Client: The target is a bacterial dTDP-4-dehydrorhamnose 3,5-epimerase, and the site is a patch of strands and neighbouring loops.

Its sequence is: MTRHWQRIESLVSGSMEVPGLPGVRLDTIPVFPDPRGTLHELFRVDEVPPGFQPLMACSSWSHSGVVRGPHQHVQQDDYFTFAGPSDFLVALWDARPGAAGADRGWLIEAGQTHPLHIYVPRGVVHGYKNVGSVSGLVVTVTSLLYRGWGRRDPVDEIRHELDPKVPYVFPEV

My starting antibody Fv is: VH: EVQLEESGGGLVTPGGSLRLSCAASGYTISDFKHSWVRQTPEKRLEWVAFITVNGGETSYPDTVKGRFTISRDDAKNTLYLQMSSLQSEDTAMYYCTRFAFFTFKYWGRGTTLTVSS VL: QAVVTQESALTTSPGETVTLTCRSSTGDVAGGRVANWVQEKPDHLFTGLIGATDLRSAGVPVRFSGSLIGGKAALTITGAQTEDEAIYFCALRHNMHSVFGGGTKLTVL

Co-folded model of the target and the binder:
Amino acid sequence: MTRHWQRIESLVSGSMEVPGLPGVRLDTIPVFPDPRGTLHELFRVDEVPPGFQPLMACSSWSHSGVVRGPHQHVQQDDYFTFAGPSDFLVALWDARPGAAGADRGWLIEAGQTHPLHIYVPRGVVHGYKNVGSVSGLVVTVTSLLYRGWGRRDPVDEIRHELDPKVPYVFPEV
Amino acid sequence: EVQLEESGGGLVTPGGSLRLSCAASGYTISDFKHSWVRQTPEKRLEWVAFITVNGGETSYPDTVKGRFTISRDDAKNTLYLQMSSLQSEDTAMYYCTRFAFFTFKYWGRGTTLTVSS
Amino acid sequence: QAVVTQESALTTSPGETVTLTCRSSTGDVAGGRVANWVQEKPDHLFTGLIGATDLRSAGVPVRFSGSLIGGKAALTITGAQTEDEAIYFCALRHNMHSVFGGGTKLTVL
Repeated sequence: MTRHWQRIESLVSGSMEVPGLPGVRLDTIPVFPDPRGTLHELFRVDEVPPGFQPLMACSSWSHSGVVRGPHQHVQQDDYFTFAGPSDFLVALWDARPGAAGADRGWLIEAGQTHPLHIYVPRGVVHGYKNVGSVSGLVVTVTSLLYRGWGRRDPVDEIRHELDPKVPYVFPEV
Repeated sequence: EVQLEESGGGLVTPGGSLRLSCAASGYTISDFKHSWVRQTPEKRLEWVAFITVNGGETSYPDTVKGRFTISRDDAKNTLYLQMSSLQSEDTAMYYCTRFAFFTFKYWGRGTTLTVSS
Repeated sequence: QAVVTQESALTTSPGETVTLTCRSSTGDVAGGRVANWVQEKPDHLFTGLIGATDLRSAGVPVRFSGSLIGGKAALTITGAQTEDEAIYFCALRHNMHSVFGGGTKLTVL
């Protein structure tokens, strides 16, 4: 069970590395409204973290109150977009060698009311909960293809939510 | 130190207009979500306006939609509530509030609006 | 059109555990509503205690906790102190709209 939660209450405009969580980066998302609606970019190769190589994009829709994860990847990095619909509580843990493990966690608000990209490198355990009242969208740009080229490889995912002995437990809401 | 200071309240006749201001200090206003909340003479709280980070979206309850507009001047670090077509039921103490982690965390001391003929 | 209902008043004593509740007229709180708890002290001193139903704000004493109980949002004070005497408002949020309850006056004798 996580004993120490650090809350990231705001992102100053631009980008910041999450304190105490090396390589995890938050980017603000410019949203461009006009009479037809709004537009925002999902990623730009000239703005993503150095060394991140986007290969695939996917989206998930989560009903209100639904938790996805916690998950981690062995070789995959993720560039998440939380820009709505709905808001999410994002939880992170550092499972990399020599890191705090499950004892320390980070909480981040992200979504329609606080648009953010969150870069999550391999070895960082992550999950998100739709804390809004409507179904929510999360877009993920990944550095690996799901199951590799032609879907011939094993899934690069450790699904901690399926193992009750694992201490990476999303905070109850 | 996060501080919020409302101003601009006063006495207005029905149908009138008024703009409230909320000067923020100790943080950058565009980095956070904000609301205006009013406390009526009956001591009830009513949410009246919401603005997202960077001002991308705003929302209002039906009771004030079309009459109230929340806005921001990032250069002055100041939040505004423009009110028009004021009615006697708009009489209240008006507070600006800054969110922290999904909570109405920080509040100002309020400014009073009285709508009376 | 939702009405958010709270107890009008509760009395407790120092060291006791007290629970305040918050319900929506339109159904269970867990069914797509998110609770916020706000404390008002004299003179009009408001501060947020709990957001996202159970997330305690930074600097709020650990004796304050939020939860869901029987379809209602709940604020529990474990080991109430005399300075906890205040009015406690619940707000239920849905789709960027918030509706406040009438507030609970907590007296600590």

Consultant: All structures and binding outcomes here are computed, not measured. H: and L: mark the binder's heavy and light chains, and unprefixed residues are the target's. Numbering runs sequentially along each chain, without an antibody scheme.

Client: Round one is H:Lys33Ile + L:Gly32Pro + L:Arg56Tyr. The lysine salt-bridges Glu109 and hydrogen-bonds to Thr113, the glycine grazes Ser133, and the arginine's backbone bonds to Arg7. Frankly, is this bad news for binding?

Consultant: Yes, predicted binding suffers badly, and no reliable pose emerges. Leaving Glu109 without its positive partner could explain it, though any of the substitutions may contribute.

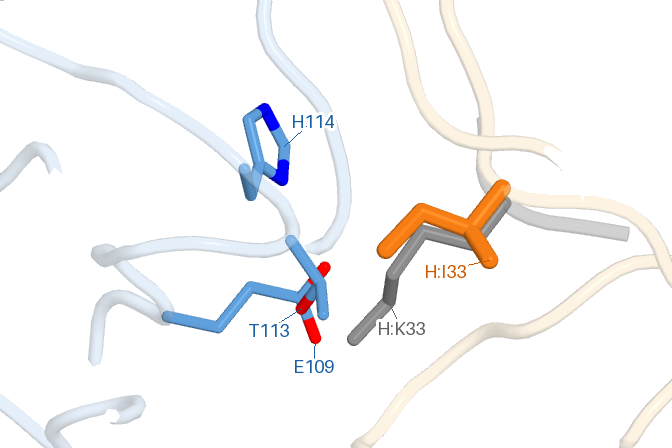
H:Lys33Ile is overlaid on the starting pose near Glu109 and Thr113, with the old side chain gray, the new orange and the target blue. The close-ups each come from a single predicted structure, whose polar contacts are dashed; the text counts only contacts that most of the models share.

Client: Following L:Asp54Val + L:Ala58Arg, how does binding compare with the working design, still the starting Fv? The aspartate brushes Glu172 and Val173, the alanine Arg7 and Glu9.

Consultant: It is predicted to be far worse, with no dependable placement. Such light contacts don't explain so large a loss.

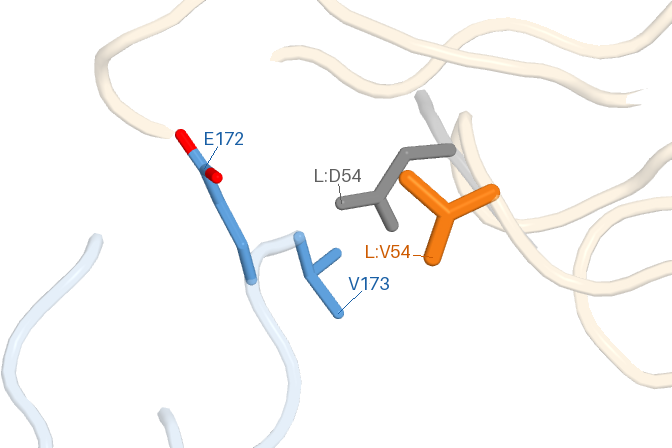
L:Asp54Val appears beside Glu172 and Val173.

Client: Does H:Phe101Tyr + L:Gly32Leu + L:Ala52Pro favour binding or disfavour it? The phenylalanine, in CDR-H3, nestles among Arg7, Ile8, Glu9, Leu89, Leu107 and Ile108. The glycine skims Ser133, and the alanine has no consistent partner.

Consultant: It strongly disfavours it in the prediction, leaving the pose uncertain. A hydroxyl may fit poorly in that partly greasy patch, or the light-chain substitutions may distort their loops.

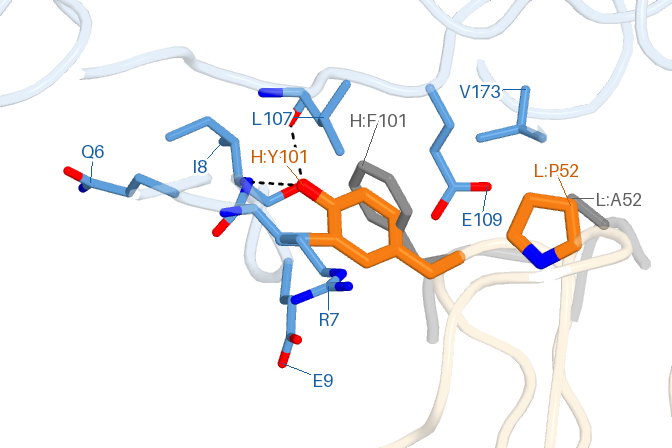
H:Phe101Tyr and L:Ala52Pro are shown with Arg7, Glu9, Leu107 and Val173.

Client: Does the Fv bind better with H:Phe101Leu + L:Ser57Asn? That replaces the same ring and a serine at the fringe of Arg7.

Consultant: No, modelled binding is worse. The asparagine hydrogen-bonds to Arg7 and L:Arg93 gains a salt bridge to Asp87, but leucine misses Ile8, Leu89, Leu107 and Ile108. The lost hydrophobic packing probably outweighs those polar gains.

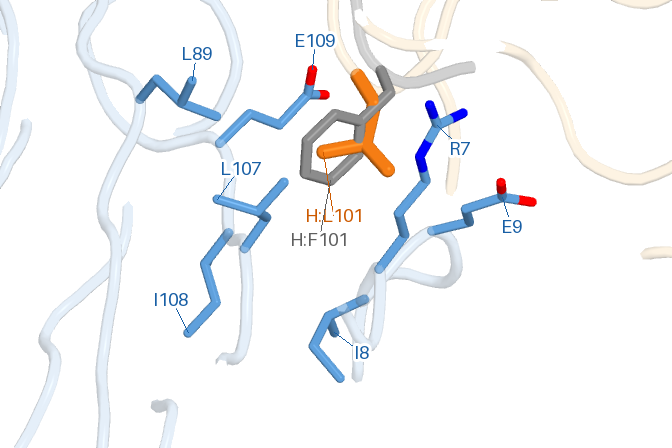
H:Phe101Leu is drawn with Arg7, Leu89 and Leu107.

Client: True or false: H:Phe32His + L:Met96Tyr would boost affinity. This phenylalanine rests against Glu9 and Ser10, the methionine against Thr113.

Consultant: False; predicted affinity stays about level, so the working design stands. Tyrosine keeps the Thr113 contact and hydrogen-bonds to Gln112, while histidine only grazes Glu9. Gain and loss may cancel.

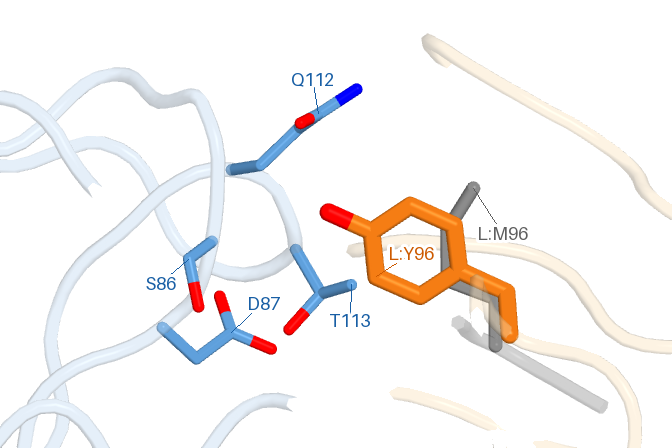
L:Met96Tyr appears near Gln112 and Thr113.

Client: Is H:Phe50Leu + H:Phe101Met bad news? The first ring leans on Thr113, and the second covers the patch around Leu89 and Leu107.

Consultant: Yes, computed binding suffers. Leucine hardly reaches Thr113, and methionine keeps Arg7, Glu9 and Leu107 but loses Ile8, Leu89 and Ile108. Neither seems to match a broad, flat ring, though their effects aren't separated.

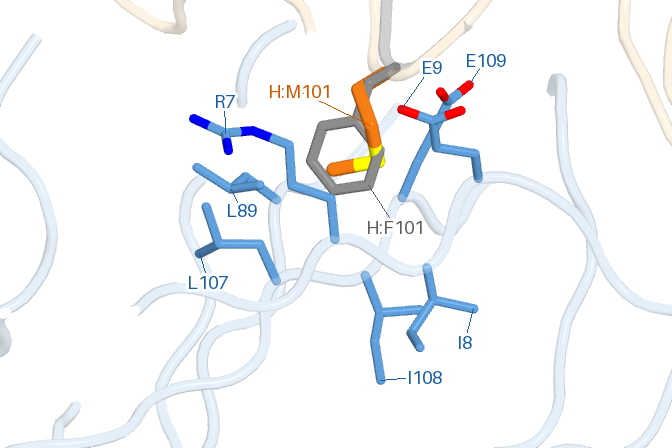
H:Phe101Met is shown among Ile8, Leu89 and Leu107.

Client: How does H:Glu57Asn + L:Thr53Leu + L:Leu55Tyr compare with the working design? The glutamate hydrogen-bonds to Gln112, the threonine makes no lasting contact, and the leucine lies against Leu89.

Consultant: It is expected to bind far worse, and its pose is unresolved. Tyrosine might crowd Leu89, or the shorter asparagine might miss Gln112.

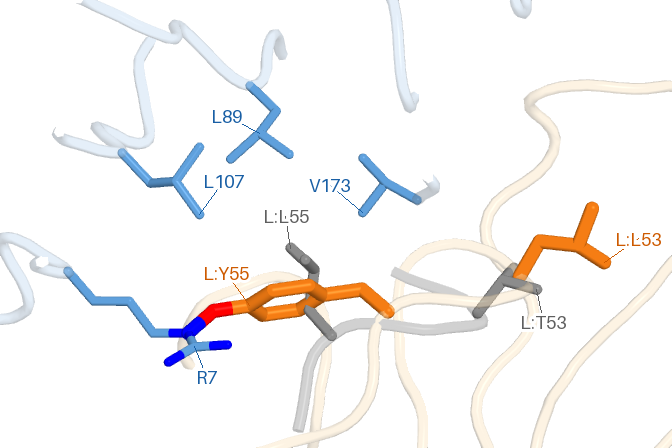
L:Leu55Tyr and L:Thr53Leu appear with Arg7, Leu89 and Leu107.

Client: Does H:Arg98Ala + H:Phe101Trp + L:Asp54Tyr favour binding? The arginine just reaches Glu9, the phenylalanine fills the Leu107 patch, and the aspartate skims the target's C-terminus.

Consultant: The prediction heavily disfavours it and gives no trustworthy pose. Tryptophan may be too bulky for the patch, but its companions could equally be responsible.

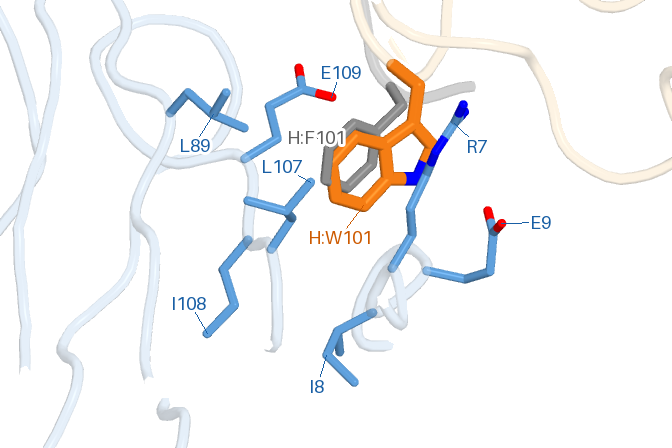
H:Phe101Trp is drawn beside Arg7, Leu89 and Leu107.

Client: Is binding better with H:Asp31Leu + L:Arg93Ile? The aspartate lightly touches His114 and the loop from Ser10 to Ser13, while the arginine has no regular target partner.

Consultant: No, it is predicted to be worse. Leucine settles against Leu11 and Val12, but isoleucine merely brushes Ser133, and L:His94 and L:Asn95 lose their hydrogen bonds to that serine. The arginine may help hold CDR-L3 in shape.

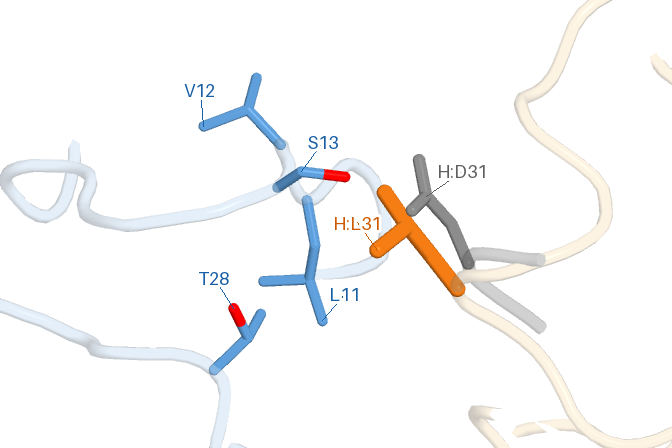
H:Asp31Leu appears alongside Leu11, Val12 and Ser13.

Client: True or false: H:Lys33Leu + H:Glu57Tyr + H:Phe102Arg would raise affinity. The lysine pairs with Glu109, the glutamate bonds to Gln112, and the phenylalanine contacts Asp87, Leu89, Glu109 and Val131.

Consultant: False; computed affinity drops sharply, with no credible pose. Arginine might seem suited to the nearby acids, but losing both the ring's packing and the lysine's salt bridge plausibly costs more.

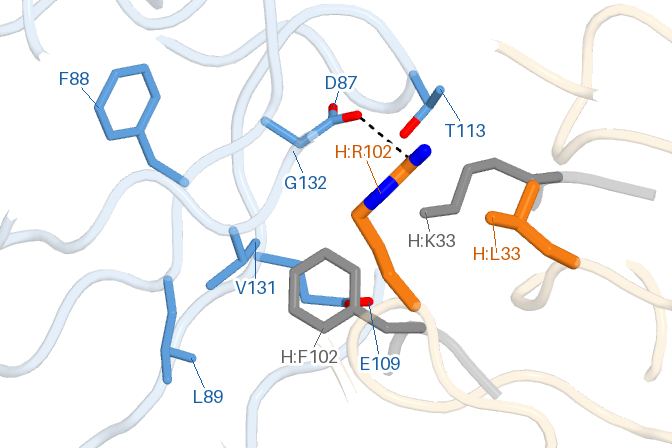
H:Phe102Arg and H:Lys33Leu are shown with Asp87, Leu89 and Glu109.

Client: Does L:Gly32Ala + L:Asp54Val + L:His94Tyr spell trouble? The glycine grazes Ser133, the aspartate brushes Glu172 and Val173, and the histidine hydrogen-bonds to Ser133.

Consultant: Yes, predicted binding suffers greatly, and the Fv cannot be placed reliably. Tyrosine may break the Ser133 bond. L:Asp54Val also features in round two's large loss, which makes it suspect without isolating it.

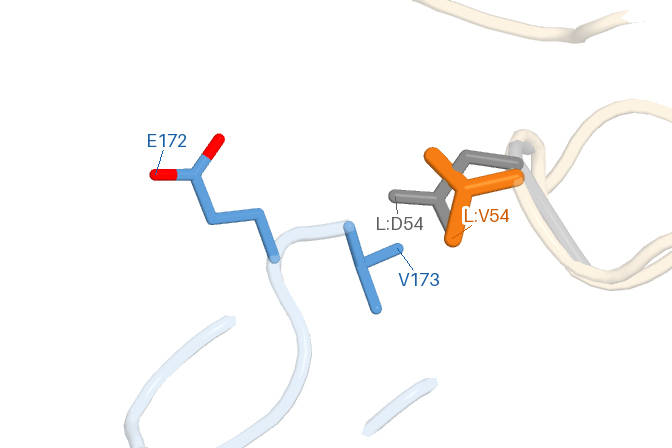
L:Asp54Val is overlaid on the working design's pose near Glu172 and Val173.

Client: Following H:Lys33Ser + H:Phe102Ile + L:Ser57Leu, how does binding compare? The lysine holds Glu109 and Thr113, the ring lies over Leu89 and Val131, and the serine skims Arg7.

Consultant: It is modelled as far worse than the working design, with no settled pose. Serine cannot replace lysine's charge, and isoleucine probably covers less surface than the ring.

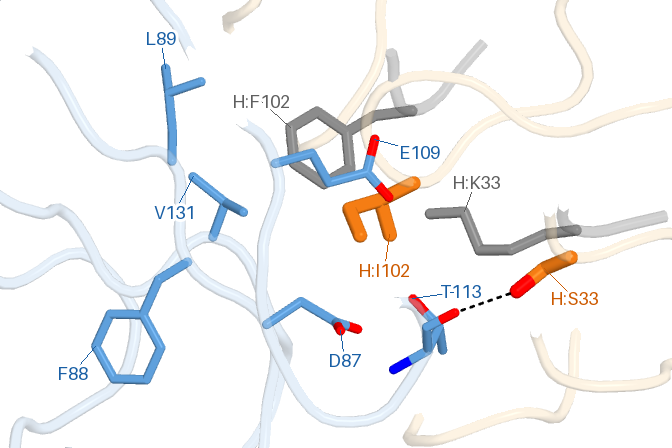
H:Phe102Ile and H:Lys33Ser appear with Leu89, Glu109 and Val131.

Client: Does H:Asp31Asn + H:Val53Ala + L:Val34Thr favour binding or disfavour it? The aspartate brushes the Leu11 loop. The heavy-chain valine touches His114 and bonds backbone to backbone with Thr113, while the light-chain valine grazes Val131 and Gly132.

Consultant: It strongly favours it in the prediction, and this becomes the working design. Asparagine packs against Ser10 and Leu11, forming a backbone bond with the latter. Alanine keeps valine's contacts and adds Leu11, while threonine meets Gly132 and Ser133. Salt bridges form from H:Lys33 to Asp87 and H:Arg98 to Glu9, although H:Phe101 loses its backbone bond to Glu109. These modest substitutions may together let the loops sit closer.

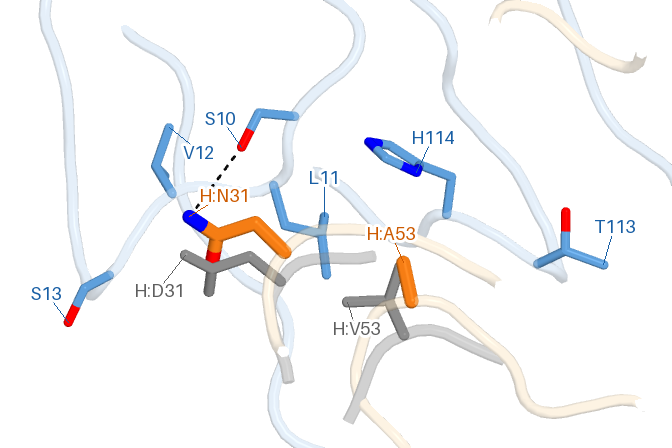
H:Asp31Asn and H:Val53Ala are drawn with Leu11, Thr113 and His114.

Client: Does that design bind better with H:Phe32Ala + H:Phe101Gln? The first ring touches Glu9 and Ser10, and the second still covers the Leu107 patch.

Consultant: No, predicted binding is far worse. Alanine makes no stable contact. Glutamine hydrogen-bonds to Glu9 and Glu109 but abandons the hydrophobic residues, and H:Lys33 loses its Glu109 bridge. Polar bonds again seem poor compensation for lost packing.

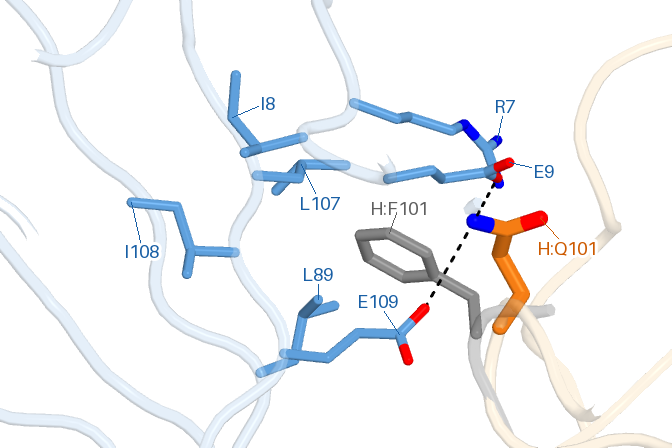
H:Phe101Gln is shown near Glu9, Leu107 and Glu109.

Client: True or false: H:Phe32Gln + L:Arg33Tyr would boost affinity. The phenylalanine sits against Glu9 and Ser10, and the arginine hardly touches Ser133.

Consultant: True, predicted affinity rises, and both join the working design. Glutamine hydrogen-bonds to Glu9's backbone, while tyrosine only skims Ser133. H:Asn31 gains bonds to Ser13 and His114, and H:Asn54 reaches Val31, though the recent Asp87 and Glu9 salt bridges disappear. An amide may suit this loop's polar backbone, but tyrosine's share is unknown.

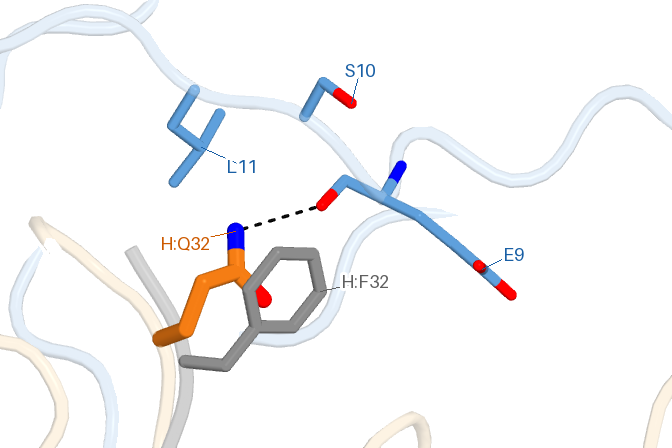
H:Phe32Gln appears beside Glu9, Ser10 and Leu11.

Client: Is H:Gly56Trp + H:Phe101Asp + H:Tyr106Arg bad news? The glycine brushes Val31, the phenylalanine spans the Leu107 patch, and the tyrosine hydrogen-bonds to Glu9.

Consultant: Yes, modelled binding suffers. Tryptophan gains packing with Val31, Pro33 and Thr38, but arginine finds no steady partner. Aspartate salt-bridges Arg7, yet gives up the hydrophobic contacts and sits near Glu9 and Glu109, which probably repel it.

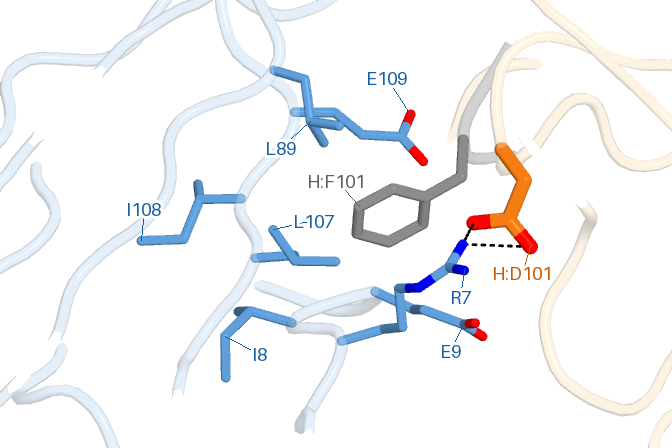
H:Phe101Asp is drawn with Arg7, Glu9 and Glu109.

Client: Which design comes out best overall?

Consultant: The one carrying H:Asp31Asn + H:Phe32Gln + H:Val53Ala + L:Arg33Tyr + L:Val34Thr. It is predicted to bind far better than the start, with a confidently modelled interface.

Its sequence is: VH: EVQLEESGGGLVTPGGSLRLSCAASGYTISNQKHSWVRQTPEKRLEWVAFITANGGETSYPDTVKGRFTISRDDAKNTLYLQMSSLQSEDTAMYYCTRFAFFTFKYWGRGTTLTVSS VL: QAVVTQESALTTSPGETVTLTCRSSTGDVAGGYTANWVQEKPDHLFTGLIGATDLRSAGVPVRFSGSLIGGKAALTITGAQTEDEAIYFCALRHNMHSVFGGGTKLTVL

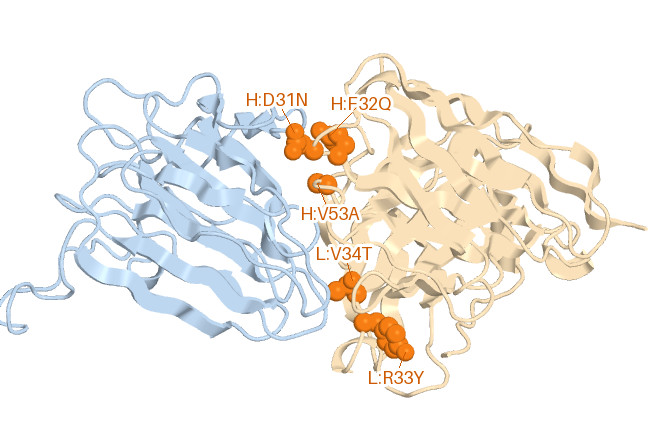
The whole final complex shows the target in pale blue and the binder in pale orange, with substituted side chains as orange spheres.

Client: So what does this target want from a binder?

Consultant: The predictions favour phenylalanines at H:101 and H:102, covering the hydrophobic surface around Leu89, Leu107 and Val131, with H:Lys33 pairing with Glu109. Every variant replacing one of these fares worse, though always alongside other substitutions.

Around that core, they favour neutral amides at H:31 and H:32 for the loop from Glu9 to Ser13, a small residue at H:53 that keeps the Thr113 backbone bond, and a small polar one at L:34 near Gly132. The best design also retains H:Glu57 for Gln112, L:His94 for Ser133, and L:Asp54, which now salt-bridges Lys129.

They argue against trading core packing for polar contacts, putting negative charge near Glu9 and Glu109, or assuming that a residue with little target contact is free to change.